Researcher: The target is a DUF3883 domain-containing protein from an unclassified Mesorhizobium: MDRDQKVGARGEEIVYRAELERVRLLGHGEPEKHVIWVSRTHPGADHDIRSIDKEGKPLWLEVKSTMGVDGRFEWPQREFEKALRERDQYILWRVYEAHTTHPIAKPFANPAGLLERCMLRVD

The starting antibody Fv, with heavy (HC) and light (LC) chains each numbered sequentially, is: VH: EVQLVQSGAEVKKPGESLRISCKGSGYNFDDSDIEWVRQMPGKGLEWMGDIGLYLDYINYSPSFQGHVTISADKSISTAYLQWSSLKASDTAMYYCARSESYTPGIFDYWGQGTLVTVSS VL: DIVMTQTPLSLPVTPGEPASISCKSSQSLQQEGLPFNSLTWYLQKPGQSPQLLIYWASRLHSGVPDRFSGSGSGTDFTLKISRVEAEDVGVYYCQNGGKSPVTFGQGTKLEIK

In silico complex, binder last:
């Protein structure tokens, strides 16, 4: 794997492990049944991680990692269409400084709505 | 059966150079970080720095920047800590420890330690 | 640098009784955007290397007995042992693992009375 692929994989694992902990803290004794790292087994999927919200409703998580602090990212058409369909149930996770010992992860719910309001920049 | 095996104890004089080693086995060495920790006689733990082997980075504690060199040879699953000129104040136990690249700051396995004694 | 302050520094206990160790950080260890605190506990038994006990403030490392527990968030954290056994003797360290540089508390020496 090249460095960009490693940065992406690290970001996905950070978010995956964090989601397992969040779901465990919601009271689910078997968080692995609710948090699925889809992109690891299905690289063509329209999201990276499937999870649940505090009410048990599905969440679709997309992880975009960068080595910098820049907010720009690429959003392939299939993933963007998923974001449009799922709105508040679709979470964009940005992982900044993903090549360091202290990466910064930030979630953005309904990123399609944020884009419509010019609150995100997409290439 | 994760193991980190460090090189043996060293007795040195001030001004001499030294490189100590930490060899990992029982896991994929390249998917982790190796951390270096100093423990002066009778004192607590001090983080010296780390080397990331998945994304290739090196960080030093400000207290150790410029005083030691951290490196690794992935082909033999070995990390190194090196001094170009030892001081008596470098007398301490030195540990290596592993952290997973996705959970930095959690040192889940530790080497047995290398005692370095620097005296005239 | 985040200062980690442990209390007490010396903790004599009677076997079978509970023990509690406090760790306070000079800044929050809550990871922004993530559901955990980057606070880790280690035990260094006499003559041995440190060993991981608890990570993310409250998660027990594999193989650690369930008489150990961790709690707290933000800047205040606690390690508890429900019933101290002779094998629990040693120095307990808390650690900031979330912000550079990594820093440790001063250590709490647990001894059997």
């Amino acid at each position: 794997m090249d460095r960009d692929q490693k940065v992406g994989a690290r970001g996905e694992e950070i978010v995956y492990r964090a989601e397992l902990e969040r779901v465990r803290l919601l009271g689910h004794g078997e968080p692995e049944k609710h948090v699925i790292w889809v992109s690891r087994t299905h690289p063509g999927a329209d999201h990276d991680i499937r999870s649940i919200d505090k009410e048990g409703k599905p969440l679709w998580l997309e992880v975009k990692s960068t080595m910098g602090v820049d907010g720009r990212f690429e959003w392939p058409q299939r993933e963007f269409e998923k974001a449009l369909r799922e709105r508040d149930q679709y979470i964009l996770w940005r992982v900044y400084e993903a090549h360091t010992t202290h990466p910064i992860a930030k979630p953005f719910a309904n990123p399609a709505g944020l884009l419509e309001r010019c609150m995100l920049r997409v290439d | 059966e994760v193991q980190l095996v460090q090189s043996g104890a060293e007795v040195k004089k001030p001004g001499e150079s030294l490189r100590i080693s930490c060899k990992g086995s029982g896991y994929n060495f390249d998917d982790s970080d190796i951390e270096w920790v100093r423990q002066m006689p009778g004192k607590g733990l001090e983080w010296m720095g780390d080397i990331g082997l998945y994304l290739d980075y090196i960080n030093y504690s400000p207290s150790f920047q410029g005083h030691v060199t951290i490196s690794a040879d992935k082909s033999i699953s070995t990390a190194y800590l090196q001094w170009s000129s030892l001081k008596a104040s470098d007398t301490a136990m030195y540990y290596c420890a592993r952290s997973e690249s996705y959970t930095p700051g959690i040192f889940d396995y530790w080497g047995q330690g290398t005692l370095v004694t620097v005296s005239s | 640098d985040i200062v980690m302050t442990q209390t007490p520094l010396s903790l004599p206990v009677t076997p079978g009784e509970p023990a509690s160790i406090s760790c306070k950080s000079s800044q929050s260890l809550q990871q922004e955007g993530l559901p955990f605190n980057s606070l880790t506990w280690y035990l260094q038994k006499p003559g041995q290397s440190p060993q991981l006990l608890i990570y993310w403030a409250s998660r027990l490392h594999s193989g650690v007995p369930d008489r150990f527990s961790g709690s707290g968030s933000g800047t205040d954290f606690t390690l508890k042992i429900s019933r101290v056994e002779a094998e629990d003797v040693g120095v307990y360290y808390c650690q900031n693992g979330g912000k550079s540089p990594v820093t440790f508390g001063q250590g709490t020496k647990l001894e059997i009375k």

Modeller: All structures and outcomes here are computed predictions, with no binding measured.

Researcher: The first round changes HC D to R at position 50, HC Y to N at 102 and LC P to L at 35. Might this variant bind more poorly?

Modeller: Yes, far poorer binding is expected, so the start remains our working design. There, HC Y102 lies against target E13 and R17, LC P35 against target A18, E21 and R22, and HC D50 grazes target T101. The variant has no reliable placement, and the blame cannot be divided.

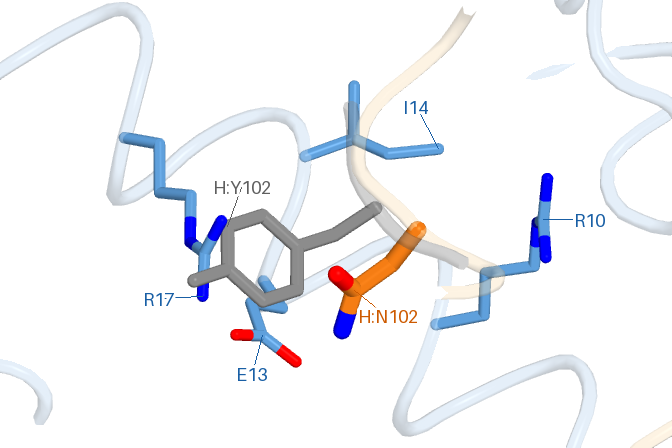
HC Y to N at position 102 near target R10, E13, I14 and R17, with the old side chain gray, the new orange and target residues blue. Each close-up shows one of several predicted models, with close polar atoms joined by dashes; only those that persist from model to model count as bonds in the text.

Researcher: Would you keep or drop HC Y to G at position 57, with LC S to V at 58 and G to P at 97?

Modeller: Drop it; predicted binding suffers. Glycine removes a ring that covers target H99, T100 and T101. LC S58 has no lasting contact and LC G97 only brushes target H102, though proline could distort its loop. The new arrangement is too uncertain to separate these effects.

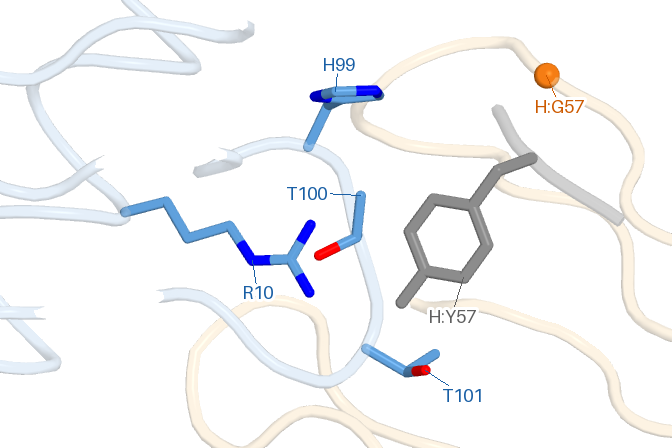
HC Y to G at position 57, beside target R10, H99, T100 and T101.

Researcher: Does LC V to R at position 102 bind more tightly than the working design?

Modeller: Yes, more tightly in the prediction, so it carries forward. Valine makes no consistent contact, whereas arginine rests on target T101 and hydrogen bonds to its side chain and backbone. Its length and donor groups probably let it reach this loop. Elsewhere, HC Y57 gains a hydrogen bond to target R10, and the HC Y54 backbone loses one to target K6.

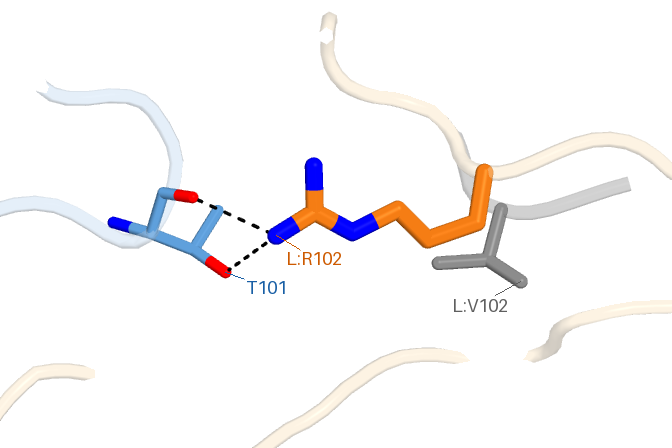
LC V to R at position 102, beside target T101.

Researcher: What happens to binding with HC L to F at position 55?

Modeller: It is predicted to get far weaker. Leucine nestles among target K6, V7, R10 and H99, with its backbone hydrogen bonded to target R3. Phenylalanine is also hydrophobic, but its rigid ring may not fit that space. That is an inference, as no dependable complex emerges.

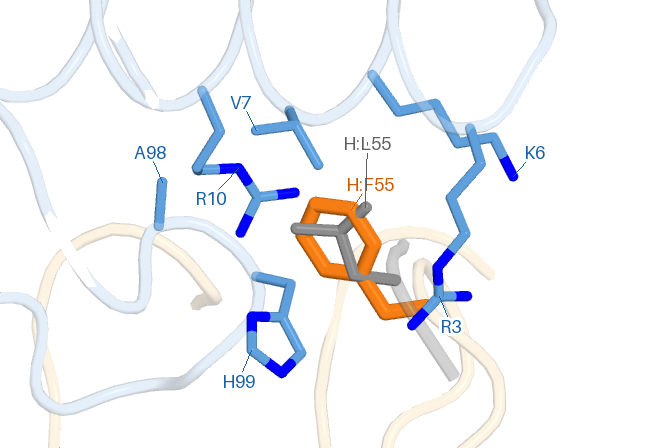
HC L to F at position 55, among target R3, K6, V7, R10 and H99.

Researcher: Might LC P to W at position 35 be expected to weaken binding?

Modeller: No; predicted binding is similar, and proline stays. Tryptophan keeps the contact with target R22 but gives up A18 and E21. Meanwhile, target R10 gains a hydrogen bond from HC S101 and loses its packing with HC L55. The site seems to tolerate bulk without rewarding it.

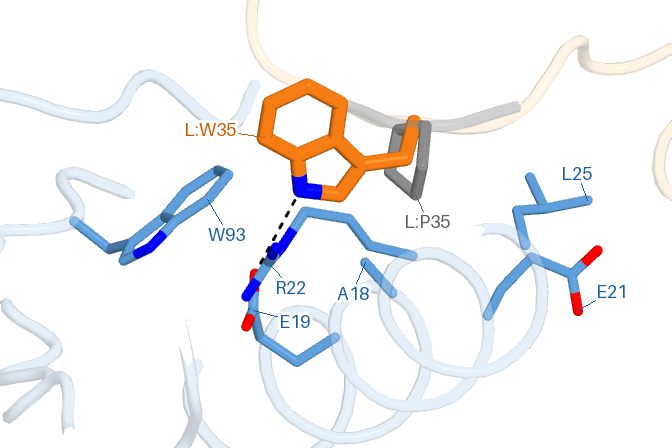
LC P to W at position 35, near target A18, E21, R22 and L25.

Researcher: Would you keep HC Y to E at position 57 together with LC L to M at 34?

Modeller: Keep both; modelled binding improves. Glutamate forms a salt bridge with target R3 and stays against H99, giving up tyrosine's contacts with R10, T100 and T101. Flexible methionine retains target W93 and trades A105 for A18. HC D33 and D50 now meet target T101, and LC S100 meets target H102, while HC L55, HC P104 and LC R59 each lose some packing. Either change could be responsible.

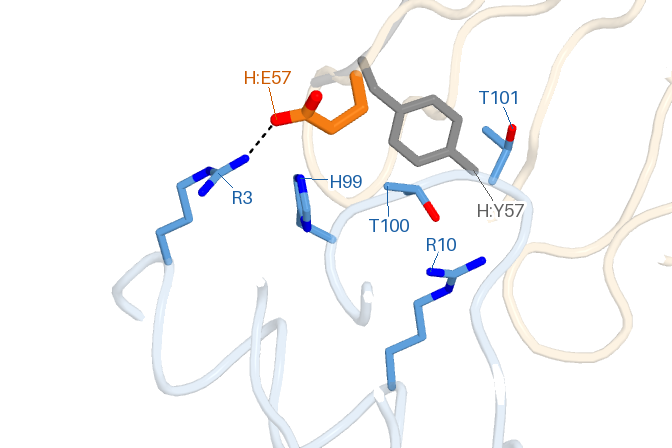
HC Y to E at position 57, near target R3, R10, H99 and T101.

Researcher: With HC D to W at position 33, L to W at 55 and N to H at 59, is binding tighter than in this new working design?

Modeller: No, it is computed to be far looser, with no settled docking. HC D33 rests on target T101, HC N59 hydrogen bonds to it, and HC L55 sits against target K6, V7 and H99. Larger rings may crowd both patches, which would agree with the phenylalanine result at HC 55.

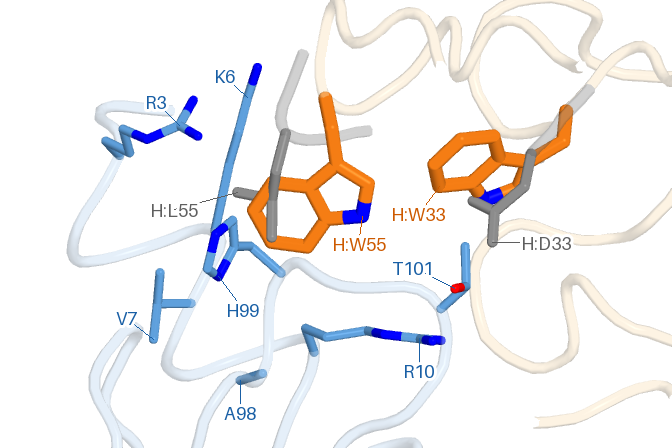
HC L to W at position 55 and D to W at 33, with target K6, V7, H99 and T101.

Researcher: What if we go with HC G to R at position 52, HC Y to F at 54 and LC R to P at 102?

Modeller: Predicted binding gets much weaker. Proline cannot donate the hydrogen bond LC R102 makes to the target T101 backbone. HC G52 skims that same threonine, so arginine may lack room, and HC Y54, against target K6 and R10, loses its hydroxyl. Without a trustworthy structure, all remain suspects.

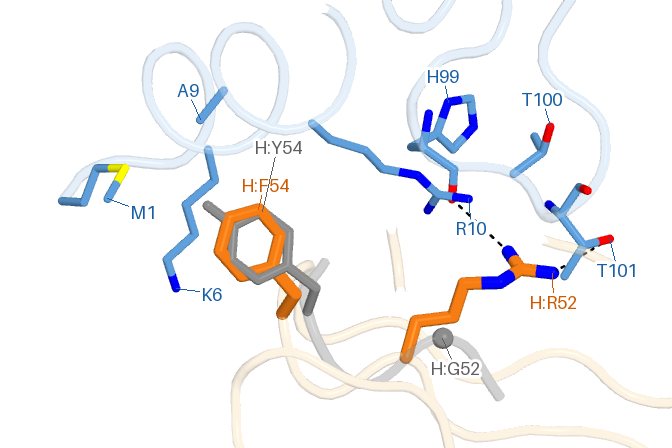
HC Y to F at position 54 and G to R at 52, with target K6, R10, H99 and T101.

Researcher: Might HC G to L at position 52 with HC Y to N at 102 bind more poorly?

Modeller: Yes, much poorer binding is expected. Leucine adds bulk near target T101, and asparagine lacks the broad face tyrosine offers target E13 and R17. Either could matter, but the prediction leaves the new contacts unresolved.

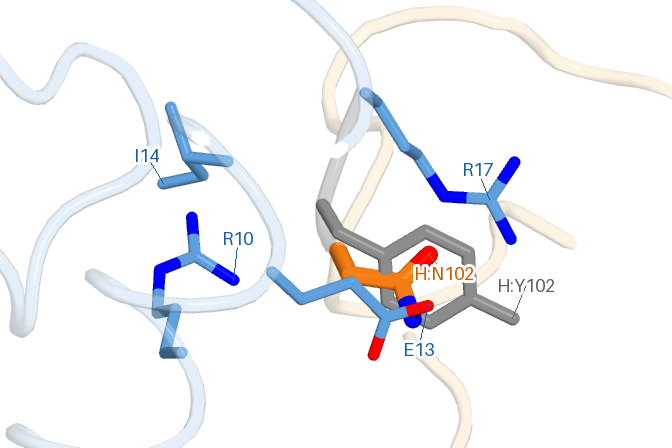
HC Y to N at position 102, beside target E13, I14 and R17.

Researcher: Keep or drop HC Y to W at position 54 with HC Y to L at 102?

Modeller: Drop it; predicted binding suffers greatly. Tryptophan retains target K6 and R10, reaches M1 and adds hydrogen bonds with K6. Leucine keeps target E13 but loses R17. That loss may outweigh the gains, although neither change is isolated. Extra contacts alone do not make a better design.

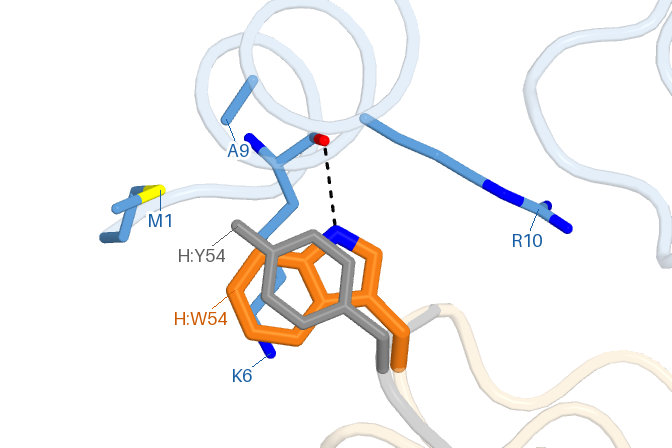
HC Y to W at position 54, near target M1, K6, A9 and R10.

Researcher: Do HC D to S at position 33, HC N to T at 59 and LC G to D at 33 tighten binding?

Modeller: No, the variant is modelled to bind less tightly. The packing of HC D33 and the hydrogen bond of HC N59, both with target T101, fade to glancing contacts. The new LC aspartate leans on target P107, apparently without making up for them.

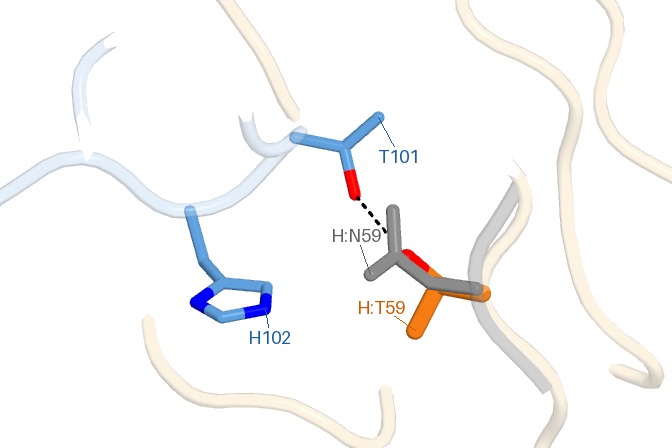
HC N to T at position 59, beside target T101 and H102.

Researcher: What happens with HC Y to K at position 102, plus LC R to K at 59 and R to N at 102?

Modeller: Binding is expected to weaken. HC K102 still lies along target E13 and R17. LC K59 keeps the salt bridge to target E21 and stays near the positive R24, but no longer packs against it. LC N102 hydrogen bonds to target H102 in place of the T101 backbone. HC W47 also gains contact with target H102, and HC E100 a salt bridge to target R17, so the contacts do not readily explain the decline.

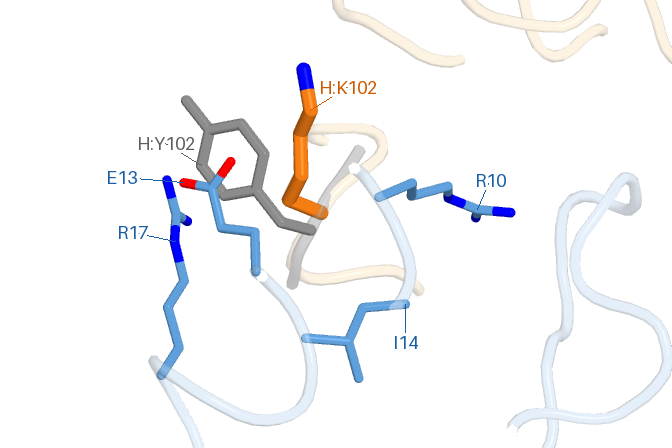
HC Y to K at position 102, near target R10, E13 and R17.

Researcher: Should we expect poorer binding from HC I to S at position 51 and S to N at 101?

Modeller: Yes, far poorer binding is predicted, and no clear binding mode remains. HC I51 hardly reaches target T101, and HC S101 bonds to target R10 through its own backbone. Lost side-chain contacts therefore explain little; altered loop shape is one possibility.

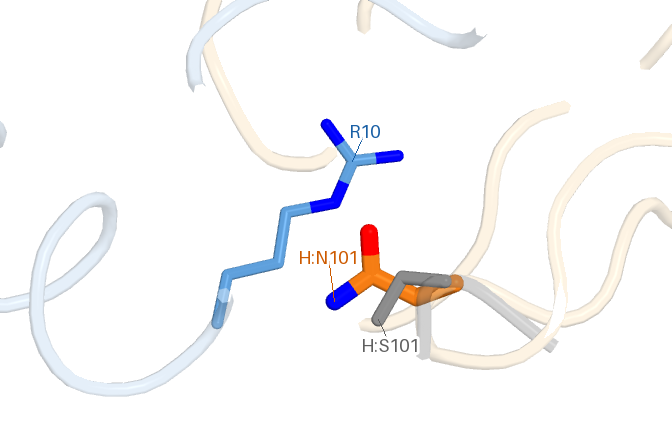
HC S to N at position 101, beside target R10.

Researcher: Would you keep HC N to T at position 28, E to S at 57 and T to S at 103?

Modeller: Keep them all; computed binding improves. HC S57 gives up glutamate's salt bridge with target R3 and hydrogen bonds to the target H99 backbone, a close approach that may suit a small hydroxyl side chain. HC N59 gains a hydrogen bond to target H102. HC 28 has no stable contact before or after, and HC 103 loses a faint one with target R17, but neither can be ruled out as a contributor.

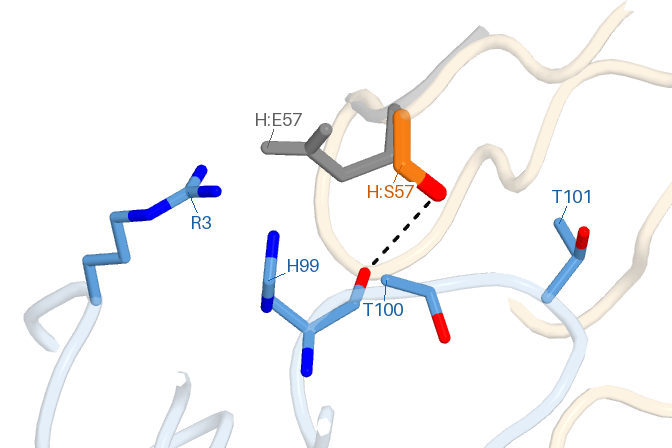
HC E to S at position 57, near target R3, H99, T100 and T101.

Researcher: Does a variant with HC L to I at position 55, S to I at 101 and Y to L at 102 bind more tightly than that working design?

Modeller: No, far less tightly by prediction, and its position on the target is uncertain. The changes disturb HC L55 against target K6, V7 and H99, HC S101 at target R10, and HC Y102 at target E13 and R17. Isoleucine branches close to the backbone and might strain either loop, while leucine again replaces the aromatic face.

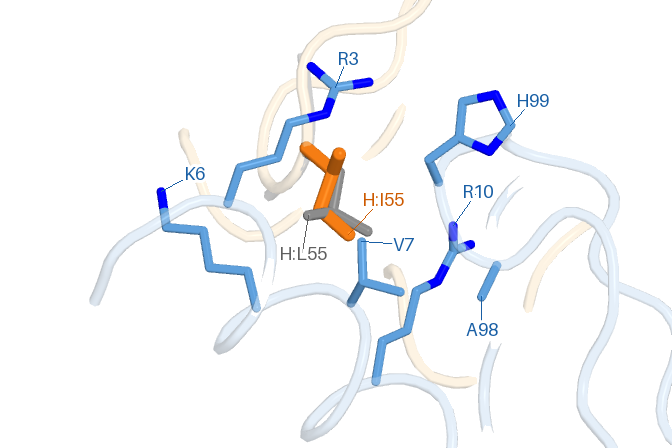
HC L to I at position 55, among target R3, K6, V7 and H99.

Researcher: What happens to binding with HC S to Y at position 57, plus LC E to S at 32 and M to L at 34?

Modeller: It gets far weaker in the prediction. Beforehand, HC S57 bonds to the target H99 backbone, LC M34 touches target A18 and W93, and LC E32 skirts target A105, K106 and P107. The variant finds no convincing fit, although tyrosine and leucine both occur in the starting design. Their altered surroundings or the lost charge near target K106 may matter; the contacts cannot decide.

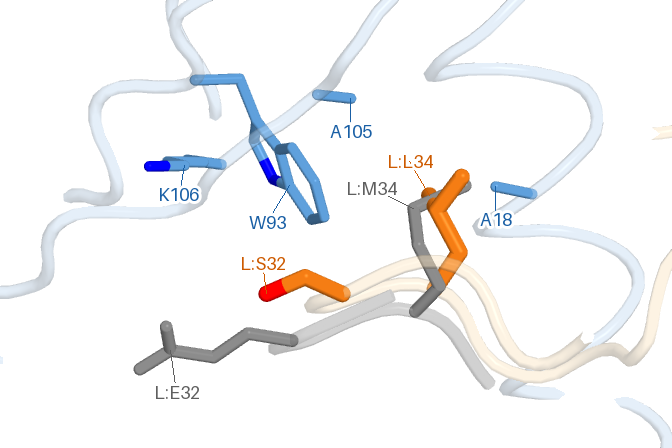
LC M to L at position 34 and E to S at 32, with target A18, W93, A105 and K106.

Researcher: Which design comes out best overall?

Modeller: The one carrying HC N to T at position 28, Y to S at 57 and T to S at 103, with LC L to M at 34 and V to R at 102. It is predicted to bind far better than the start, through a well-defined interface: VH: EVQLVQSGAEVKKPGESLRISCKGSGYTFDDSDIEWVRQMPGKGLEWMGDIGLYLDSINYSPSFQGHVTISADKSISTAYLQWSSLKASDTAMYYCARSESYSPGIFDYWGQGTLVTVSS VL: DIVMTQTPLSLPVTPGEPASISCKSSQSLQQEGMPFNSLTWYLQKPGQSPQLLIYWASRLHSGVPDRFSGSGSGTDFTLKISRVEAEDVGVYYCQNGGKSPRTFGQGTKLEIK

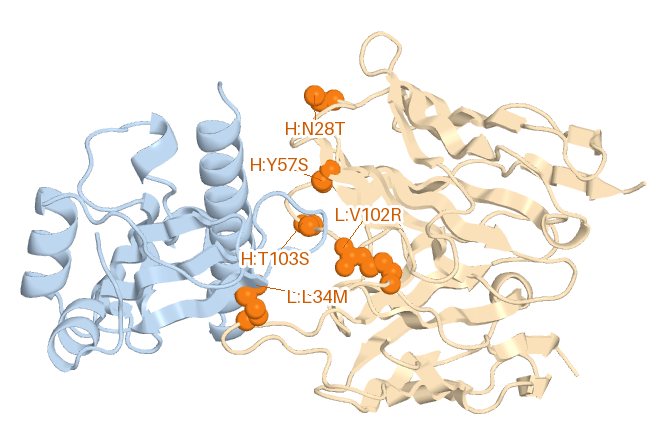
The whole final complex, with the target pale blue, the binder pale orange and side chains that differ from the start as orange spheres.

Researcher: So what does this target want from a binder?

Modeller: The predictions favor hydrogen-bonding partners for the target loop from H99 to H102. Small HC S57 meets the H99 backbone, HC D50 and long LC R102 bond to T101, HC D33 rests against it, and HC N59 engages H102. Only the arginine's benefit is shown in isolation.

Along the target helices, they favor close packing: leucine at HC 55 against K6 and V7, tyrosine at HC 54 against K6 and R10, and tyrosine at HC 102 across E13 and R17, with the HC S101 backbone holding R10. LC M34, P35 and F36 gather around target A18, while LC W56 and positively charged R59 meet target E21.

They disfavor an aromatic ring at HC 55 most directly. Enlarging HC G52 and replacing HC S101, HC Y102 or LC R102 also look best avoided, though that evidence comes from combined changes. LC 35 accepts a large ring, with no predicted gain.